# A nanobody against a Mesorhizobium DUF982 protein

Our target is a DUF982 domain-containing protein from Mesorhizobium, possibly just one domain of it: MGAFSPLQIRLLDDKSISVSSICEAEQALLGQWPNKRAAVHRDACRLIAAAKDGTCNPAIAFAAFKAAAIEQRLLQPTSKSSALRMLNNVTKDLEA

Our starting nanobody, numbered sequentially along its chain: EVQLVESGGGLVQAGGSLRLSCVASGITVEDEDMAWYRQPPGNERDWVATIIEKFTFYADSVKGRFTVSRDNAKNTLYLQMNSLEPEDTATYYCWDVNNDIWGQGTLVTVSS

Folding the sequences together gives this model.
Amino acid sequence: MGAFSPLQIRLLDDKSISVSSICEAEQALLGQWPNKRAAVHRDACRLIAAAKDGTCNPAIAFAAFKAAAIEQRLLQPTSKSSALRMLNNVTKDLEA
Amino acid sequence: EVQLVESGGGLVQAGGSLRLSCVASGITVEDEDMAWYRQPPGNERDWVATIIEKFTFYADSVKGRFTVSRDNAKNTLYLQMNSLEPEDTATYYCWDVNNDIWGQGTLVTVSS
């Protein structure tokens, strides 16, 4: 269970957090989400708890967390990921 | 330059099926977190589905009817839409989550 690529999440209270682990995802899910009744938020909570208990693959749980953040439009872009992708794209110019 | 081009939209009767395609250039679809959104006429864009690695996630309104997948050989993201309802009428967009790039959209009209 390694750390995951960091996600930048902005919650409703303007709290901006970096999430790169199951523990950090759990803490983020407790924060101010627009809709905690959405199925994808509830599924993320369930899968993250299961991953902590060792009964769910952490990769699945983290993906569920990311999907919830995407659904509620909380995921912020990261410019460092763009720089790494530019190095892998020999024919494209994404950023100067 | 990253580009996403959706296609496969059209007019279909309720209960019918369509398969939308999102052909990518400048990225490798297999490596990207990708999503489908739709914008019904006169409304904001609504989330439809997300694919992260091999894991797929769907809005409740489409679960069981829609399937997102990749064809890595063709660098293409698909949305298979079955049991279409008039409420599915919208312009459908693919989105590269990592690069924050949207396609231009493809219109799906479901007639009663």
């Amino acid at each position: 269970m390694g750390a995951f690529s960091p996600l930048q999440i902005r919650l409703l209270d303007d709290k901006s957090i970096s999430v790169s682990s199951i523990c950090e995802a759990e803490q983020a899910l407790l924060g101010q989400w627009p809709n905690k009744r959405a199925a994808v938020h509830r599924d993320a909570c369930r899968l993250i708890a299961a991953a902590k208990d060792g009964t769910c693959n952490p990769a699945i749980a983290f993906a569920a967390f990311k999907a919830a953040a995407i659904e509620q439009r909380l995921l912020q872009p990261t410019s460092k990921s763009s720089a790494l992708r530019m190095l892998n794209n020999v024919t494209k110019d994404l950023e100067a | 330059e990253v580009q996403l081009v959706e296609s496969g939209g059209g007019l279909v009767q309720a209960g019918g099926s369509l398969r939308l395609s999102c052909v990518a250039s400048g990225i490798t679809v297999e490596d990207e977190d990708m999503a489908w959104y739709r914008q019904p006429p006169g409304n904001e864009r609504d989330w439809v589905a997300t694919i992260i690695e091999k894991f797929t996630f769907y809005a409740d309104s489409v679960k069981g009817r829609f399937t997102v997948s990749r064809d890595n050989a063709k660098n293409t993201l698909y949305l298979q839409m079955n049991s279409l309802e008039p409420e599915d009428t919208a312009t459908y967009y693919c989105w590269d989550v990592n690069n924050d790039i949207w396609g231009q959209g493809t219109l799906v009209t479901v007639s009663s």

Every structure and outcome here is a computed prediction, with no affinity measurement behind it.

## CDR2 and the alanine patch

We begin with F57L, in the binder's CDR2, and it is far inferior to the starting design by the score. The phenylalanine lies against three target alanines, A63, A64 and A67. With leucine, the binder can no longer be placed on the target with confidence. Alanines make a low, greasy surface, and I would infer that a broad ring covers it in a way that a smaller, branched side chain cannot.

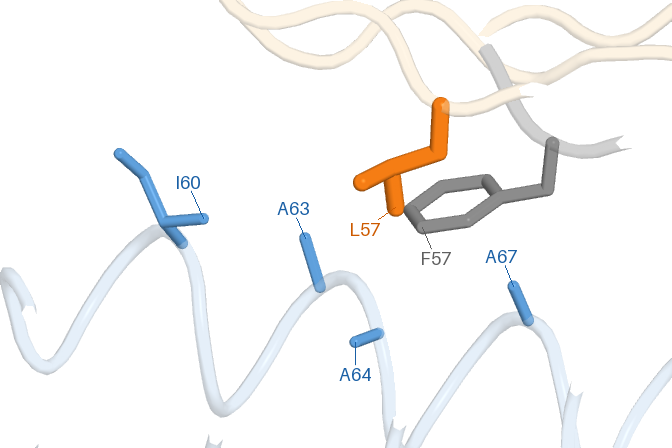
F57L beside target I60, A63, A64 and A67, with the old side chain gray, the new one orange and the target's residues blue. Each close-up shows one of several predicted models, with close polar atoms joined by dashes; a bond that most other predictions lack is treated as absent in the text.

Round two pairs E32D in CDR1 with I52M in CDR2, and the score finds the pair inferior. Position 32 has no lasting contact with the target either way. The binder's I52 rests on target A63, K66 and A67, whereas methionine keeps only K66 and A67, and the binder shifts. Perhaps a long, flexible chain sits poorly here, although we cannot separate the two replacements. We stay with the starting design.

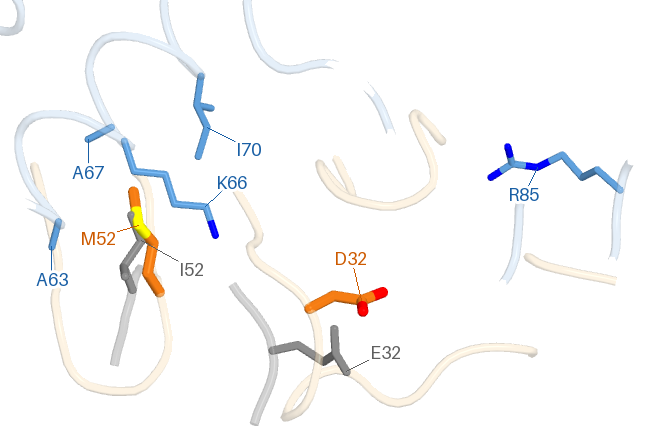
I52M and E32D, shown with target A63, K66, A67, I70 and R85.

## Around the target's K66

Next come D33K in CDR1 and N99W in CDR3. By the score, this design is inferior by a wide margin. The binder's D33 lies against target K66 and forms a salt bridge with it, while its N99 only grazes target R85. After the replacements, no reliable binding geometry emerges. Setting one lysine opposite another turns attraction into repulsion, which is a plausible cause, but the bulky tryptophan may contribute too.

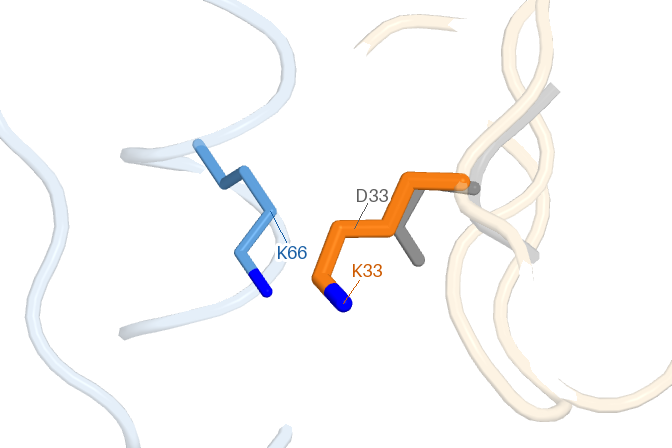
D33K and the target's K66.

In round four we have G26I in CDR1 with V97L in CDR3, and the result is inferior by the score. The binder's G26 makes no steady contact, and its V97 touches target I70. The variant's placement is uncertain, so we have no new contacts to read. Leucine might crowd the interface, or losing glycine might restrict the CDR1 backbone. Neither replacement is kept.

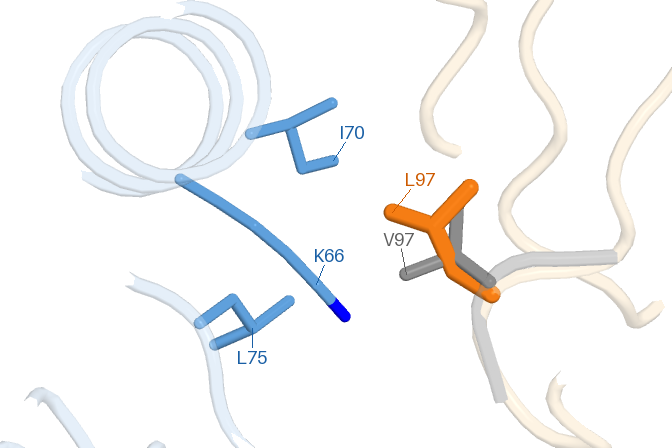
V97L, with the variant laid onto the earlier design's pose, near target K66, I70 and L75.

Now take E32Q alone. The score leaves it about level with the starting design, which remains the best design so far. Neither glutamate nor glutamine holds on to the target from this CDR1 position, so the charge here seems to matter little.

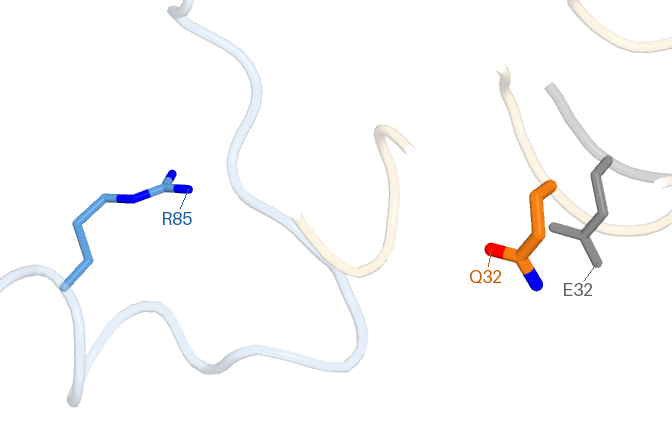
E32Q, shown with the target's R85.

Move one residue along, to D33S, and we get a design that is inferior by the score. Serine still reaches target K66 through a hydrogen bond, but the aspartate's salt bridge and packing are gone. Because this replacement comes alone, it gives us cleaner evidence than D33K did. A neutral polar partner appears to be a poor substitute for a negative charge opposite that lysine.

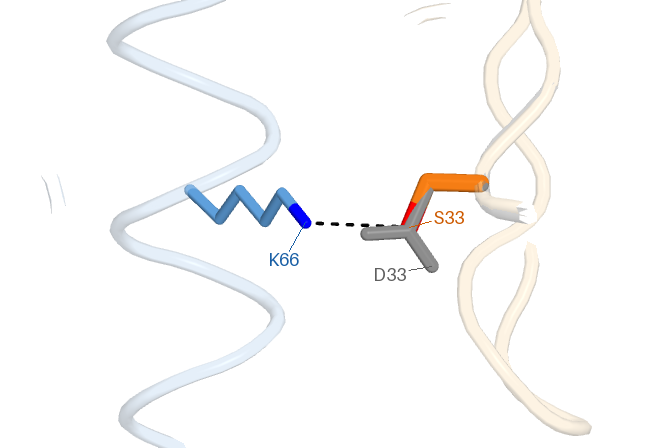
D33S and target K66, with the old binder laid onto the new pose.

## Along the target's helix, from A59 to I70

Round seven brings F55Y in CDR2, which the score rates about the same as the starting design. Both rings cover target A59, I60 and A63. The added hydroxyl finds no new partner, so it seems to be tolerated without contributing, and phenylalanine stays in place.

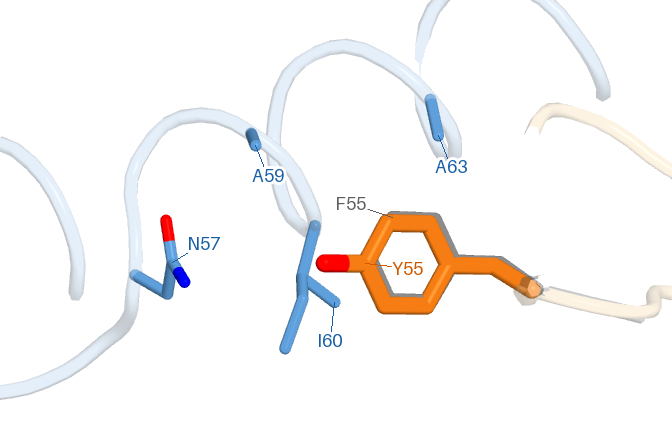
F55Y alongside target N57, A59, I60 and A63.

Then we have T50L in CDR2 together with V97E in CDR3. This pair is superior by the score and becomes the best design so far. Look first at the binder's position 50: threonine hardly reaches target I70, while leucine settles against both A67 and I70. At position 97, valine's contact with I70 gives way to a glutamate that lies against target K66 and L75 and forms a salt bridge with K66.

So we have more nonpolar surface against a nonpolar stretch of helix, and a second acid beside the lysine. Both make chemical sense, but they arrive together, and we cannot divide the credit. We carry both forward.

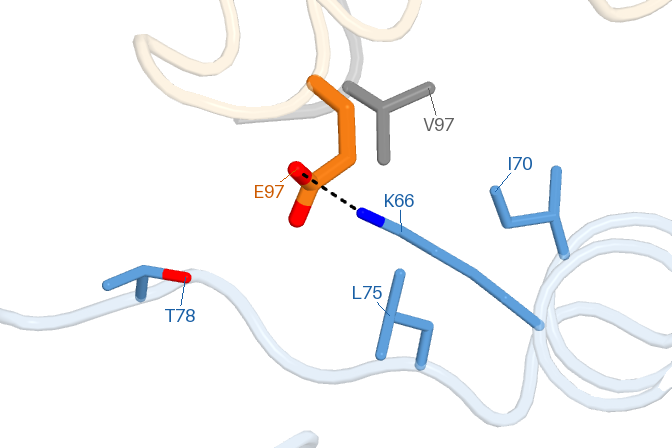
V97E among target K66, I70, L75 and T78.

## The CDR3 side of the interface

On that new background, round nine combines D33K with D100E in CDR3. The score ranks it far inferior to the best design so far. Before the replacements, the binder's D33 has its salt bridge to target K66, and D100 just brushes target P77. Afterwards, there is no trustworthy placement. D100E may play a part, but both designs containing D33K have now lost their footing. Along with D33S, that points toward a need for negative charge at position 33.

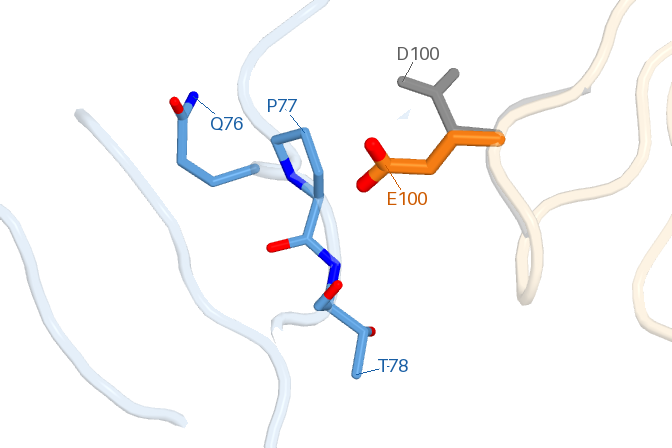
D100E, with the variant laid onto the earlier design's pose, near target Q76, P77 and T78.

What about W95F, at the base of CDR3? It comes out inferior by the score. The tryptophan reaches target I70, and the smaller phenylalanine makes no steady contact at all. Notice that the losses spread: the binder's E97 gives up its salt bridge to target K66 and its contact with L75, and framework residue R45 loses its backbone hydrogen bond to target R73. The larger ring may help to seat this whole side of the binder, and it stays.

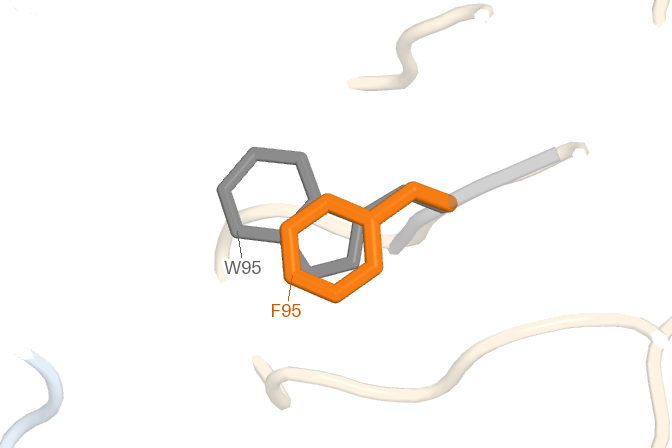
W95F, with the old binder laid onto the new pose and no target residue close enough to be drawn.

## The aromatic positions of CDR2

Round eleven is F55W, and by the score it is superior, so it joins the best design so far. In the current background, phenylalanine covers target A59 and I60, and tryptophan extends that coverage to A63. Still, phenylalanine and tyrosine both touched A63 earlier, so that contact may not be the whole explanation. My reading is that the double ring offers more surface to this shallow patch, which tyrosine's hydroxyl could not do.

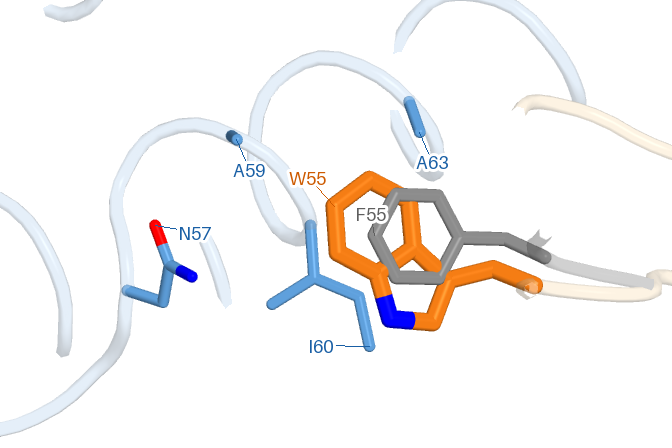
F55W alongside target N57, A59, I60 and A63.

Now we combine F57R with E97Q. The outcome is greatly inferior by the score, and both are dropped. The binder's F57 had been covering target A63, A64 and A67, while its E97 held the salt bridge to target K66 and touched L75. The variant has no dependable position on the target. One replacement puts a charge over nonpolar alanines, and the other removes a charge beside a lysine. Either could be costly, and this round cannot tell us which matters more.

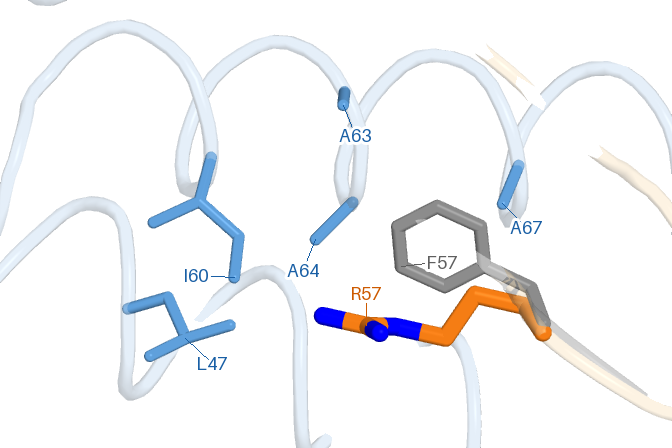
F57R, with the variant laid onto the earlier design's pose, near target L47, I60, A63, A64 and A67.

## CDR3 and the target beyond L75

With D100Y, the score is essentially unchanged. In the best design so far, the binder's D100 forms a salt bridge with target R85. Tyrosine instead lies against target P77, S82 and M86, hydrogen-bonds to both the side chain and backbone of T78, and makes a backbone hydrogen bond with N89.

However, the binder shifts. Its W95 leaves target I70, and its E97 loses both the salt bridge to K66 and the contact with L75. The new interactions seem to be offset by the lost ones, which is why we must look at the whole interface when judging a single replacement. The aspartate is retained.

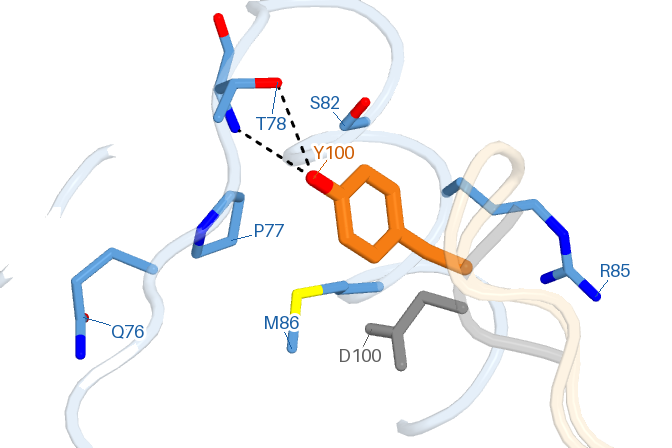
D100Y among target Q76, P77, T78, S82, R85 and M86.

## CDR2 and its neighbours

Round fourteen trims the binder's I52 by a single carbon, with I52V. The score finds it superior, and it becomes the best design so far. Isoleucine touches target A63 and K66, while valine touches only A63. Around it, though, the binder's L50 now reaches target K66, and its framework W47 gains target A67 while letting go of V40.

The smaller side chain may let its neighbours settle more closely onto the helix. That would also fit the earlier result with the longer methionine, bearing in mind that it came paired with E32D.

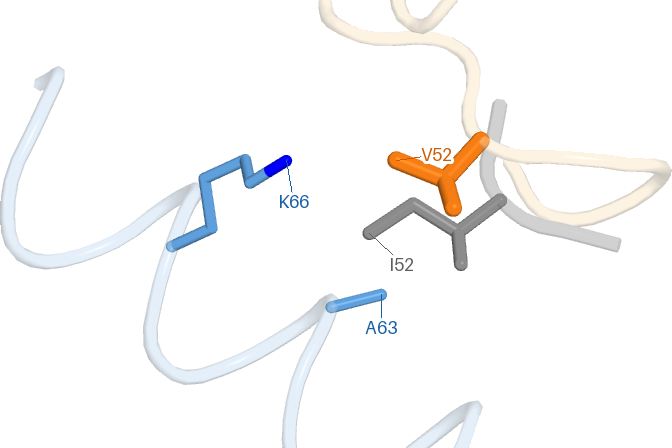
I52V next to target A63 and K66.

Over in CDR1, D31N makes no real difference to the score. Neither aspartate nor asparagine has a steady target contact. As at position 32, removing a charge that has no partner does little, and the best design so far stands.

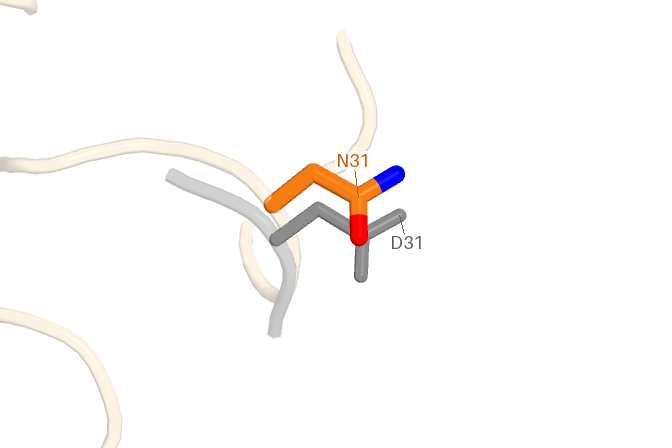
D31N, with no target residue close enough to be drawn.

Round sixteen returns to F57L, now on a background with L50, V52, W55 and E97. It is far inferior by the score. Phenylalanine still covers target A63, A64 and A67, and with leucine the prediction again fails to settle on a convincing complex. The gains elsewhere apparently cannot make up for losing this ring.

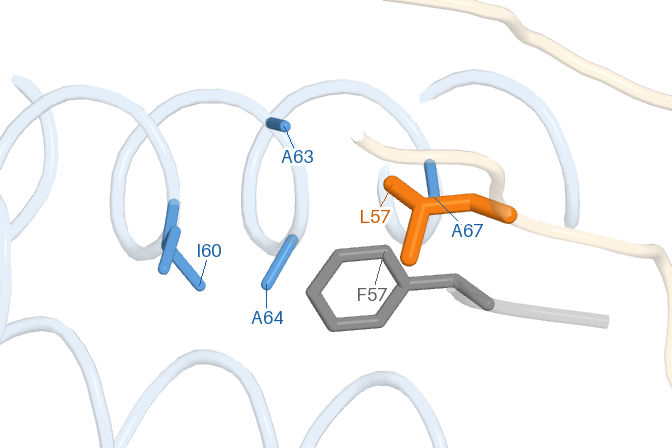
F57L, shown in this background with target I60, A63, A64 and A67.

## The whole interface

The best design overall is the one from round fourteen, carrying T50L, I52V, F55W and V97E. It is far superior to the starting nanobody by the score, and its interface is predicted with confidence.

Here is its sequence: EVQLVESGGGLVQAGGSLRLSCVASGITVEDEDMAWYRQPPGNERDWVALIVEKWTFYADSVKGRFTVSRDNAKNTLYLQMNSLEPEDTATYYCWDENNDIWGQGTLVTVSS

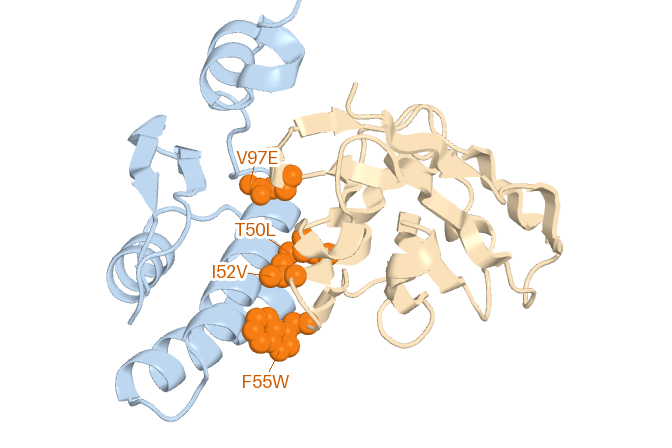
The whole final complex, with the target pale blue, the binder pale orange and the side chains that differ from the start as orange spheres.

So what does this target want? The predictions favor broad nonpolar coverage of its helix from A59 to I70. The binder's F57 over target A63, A64 and A67 has the strongest support, and position 55, over A59 and I60, does best with tryptophan. Position 52 favors a compact valine against A63. The binder's L50 covers target K66, A67 and I70, while its W95 supplies a large ring against I70.

The predictions also favor acids around target K66. The evidence is direct for the binder's D33, whereas E97, like L50, is supported only in combination. The framework contributes in the final model too, though it was never varied: W47 lies on target A67, I70 and E71, E44 and D46 form salt bridges with target R73, and R45 makes a backbone hydrogen bond to that same arginine.

As for what to avoid, the predictions argue against losing the ring at binder position 57, shrinking the one at 95, or removing the negative charge at 33. From paired replacements, they also caution against a positive charge at 33 or 57 and a long chain at 52. Neutralizing position 31 or 32 offers little, and extra contacts at 100 bring no predicted gain when they come at the expense of those on the helix.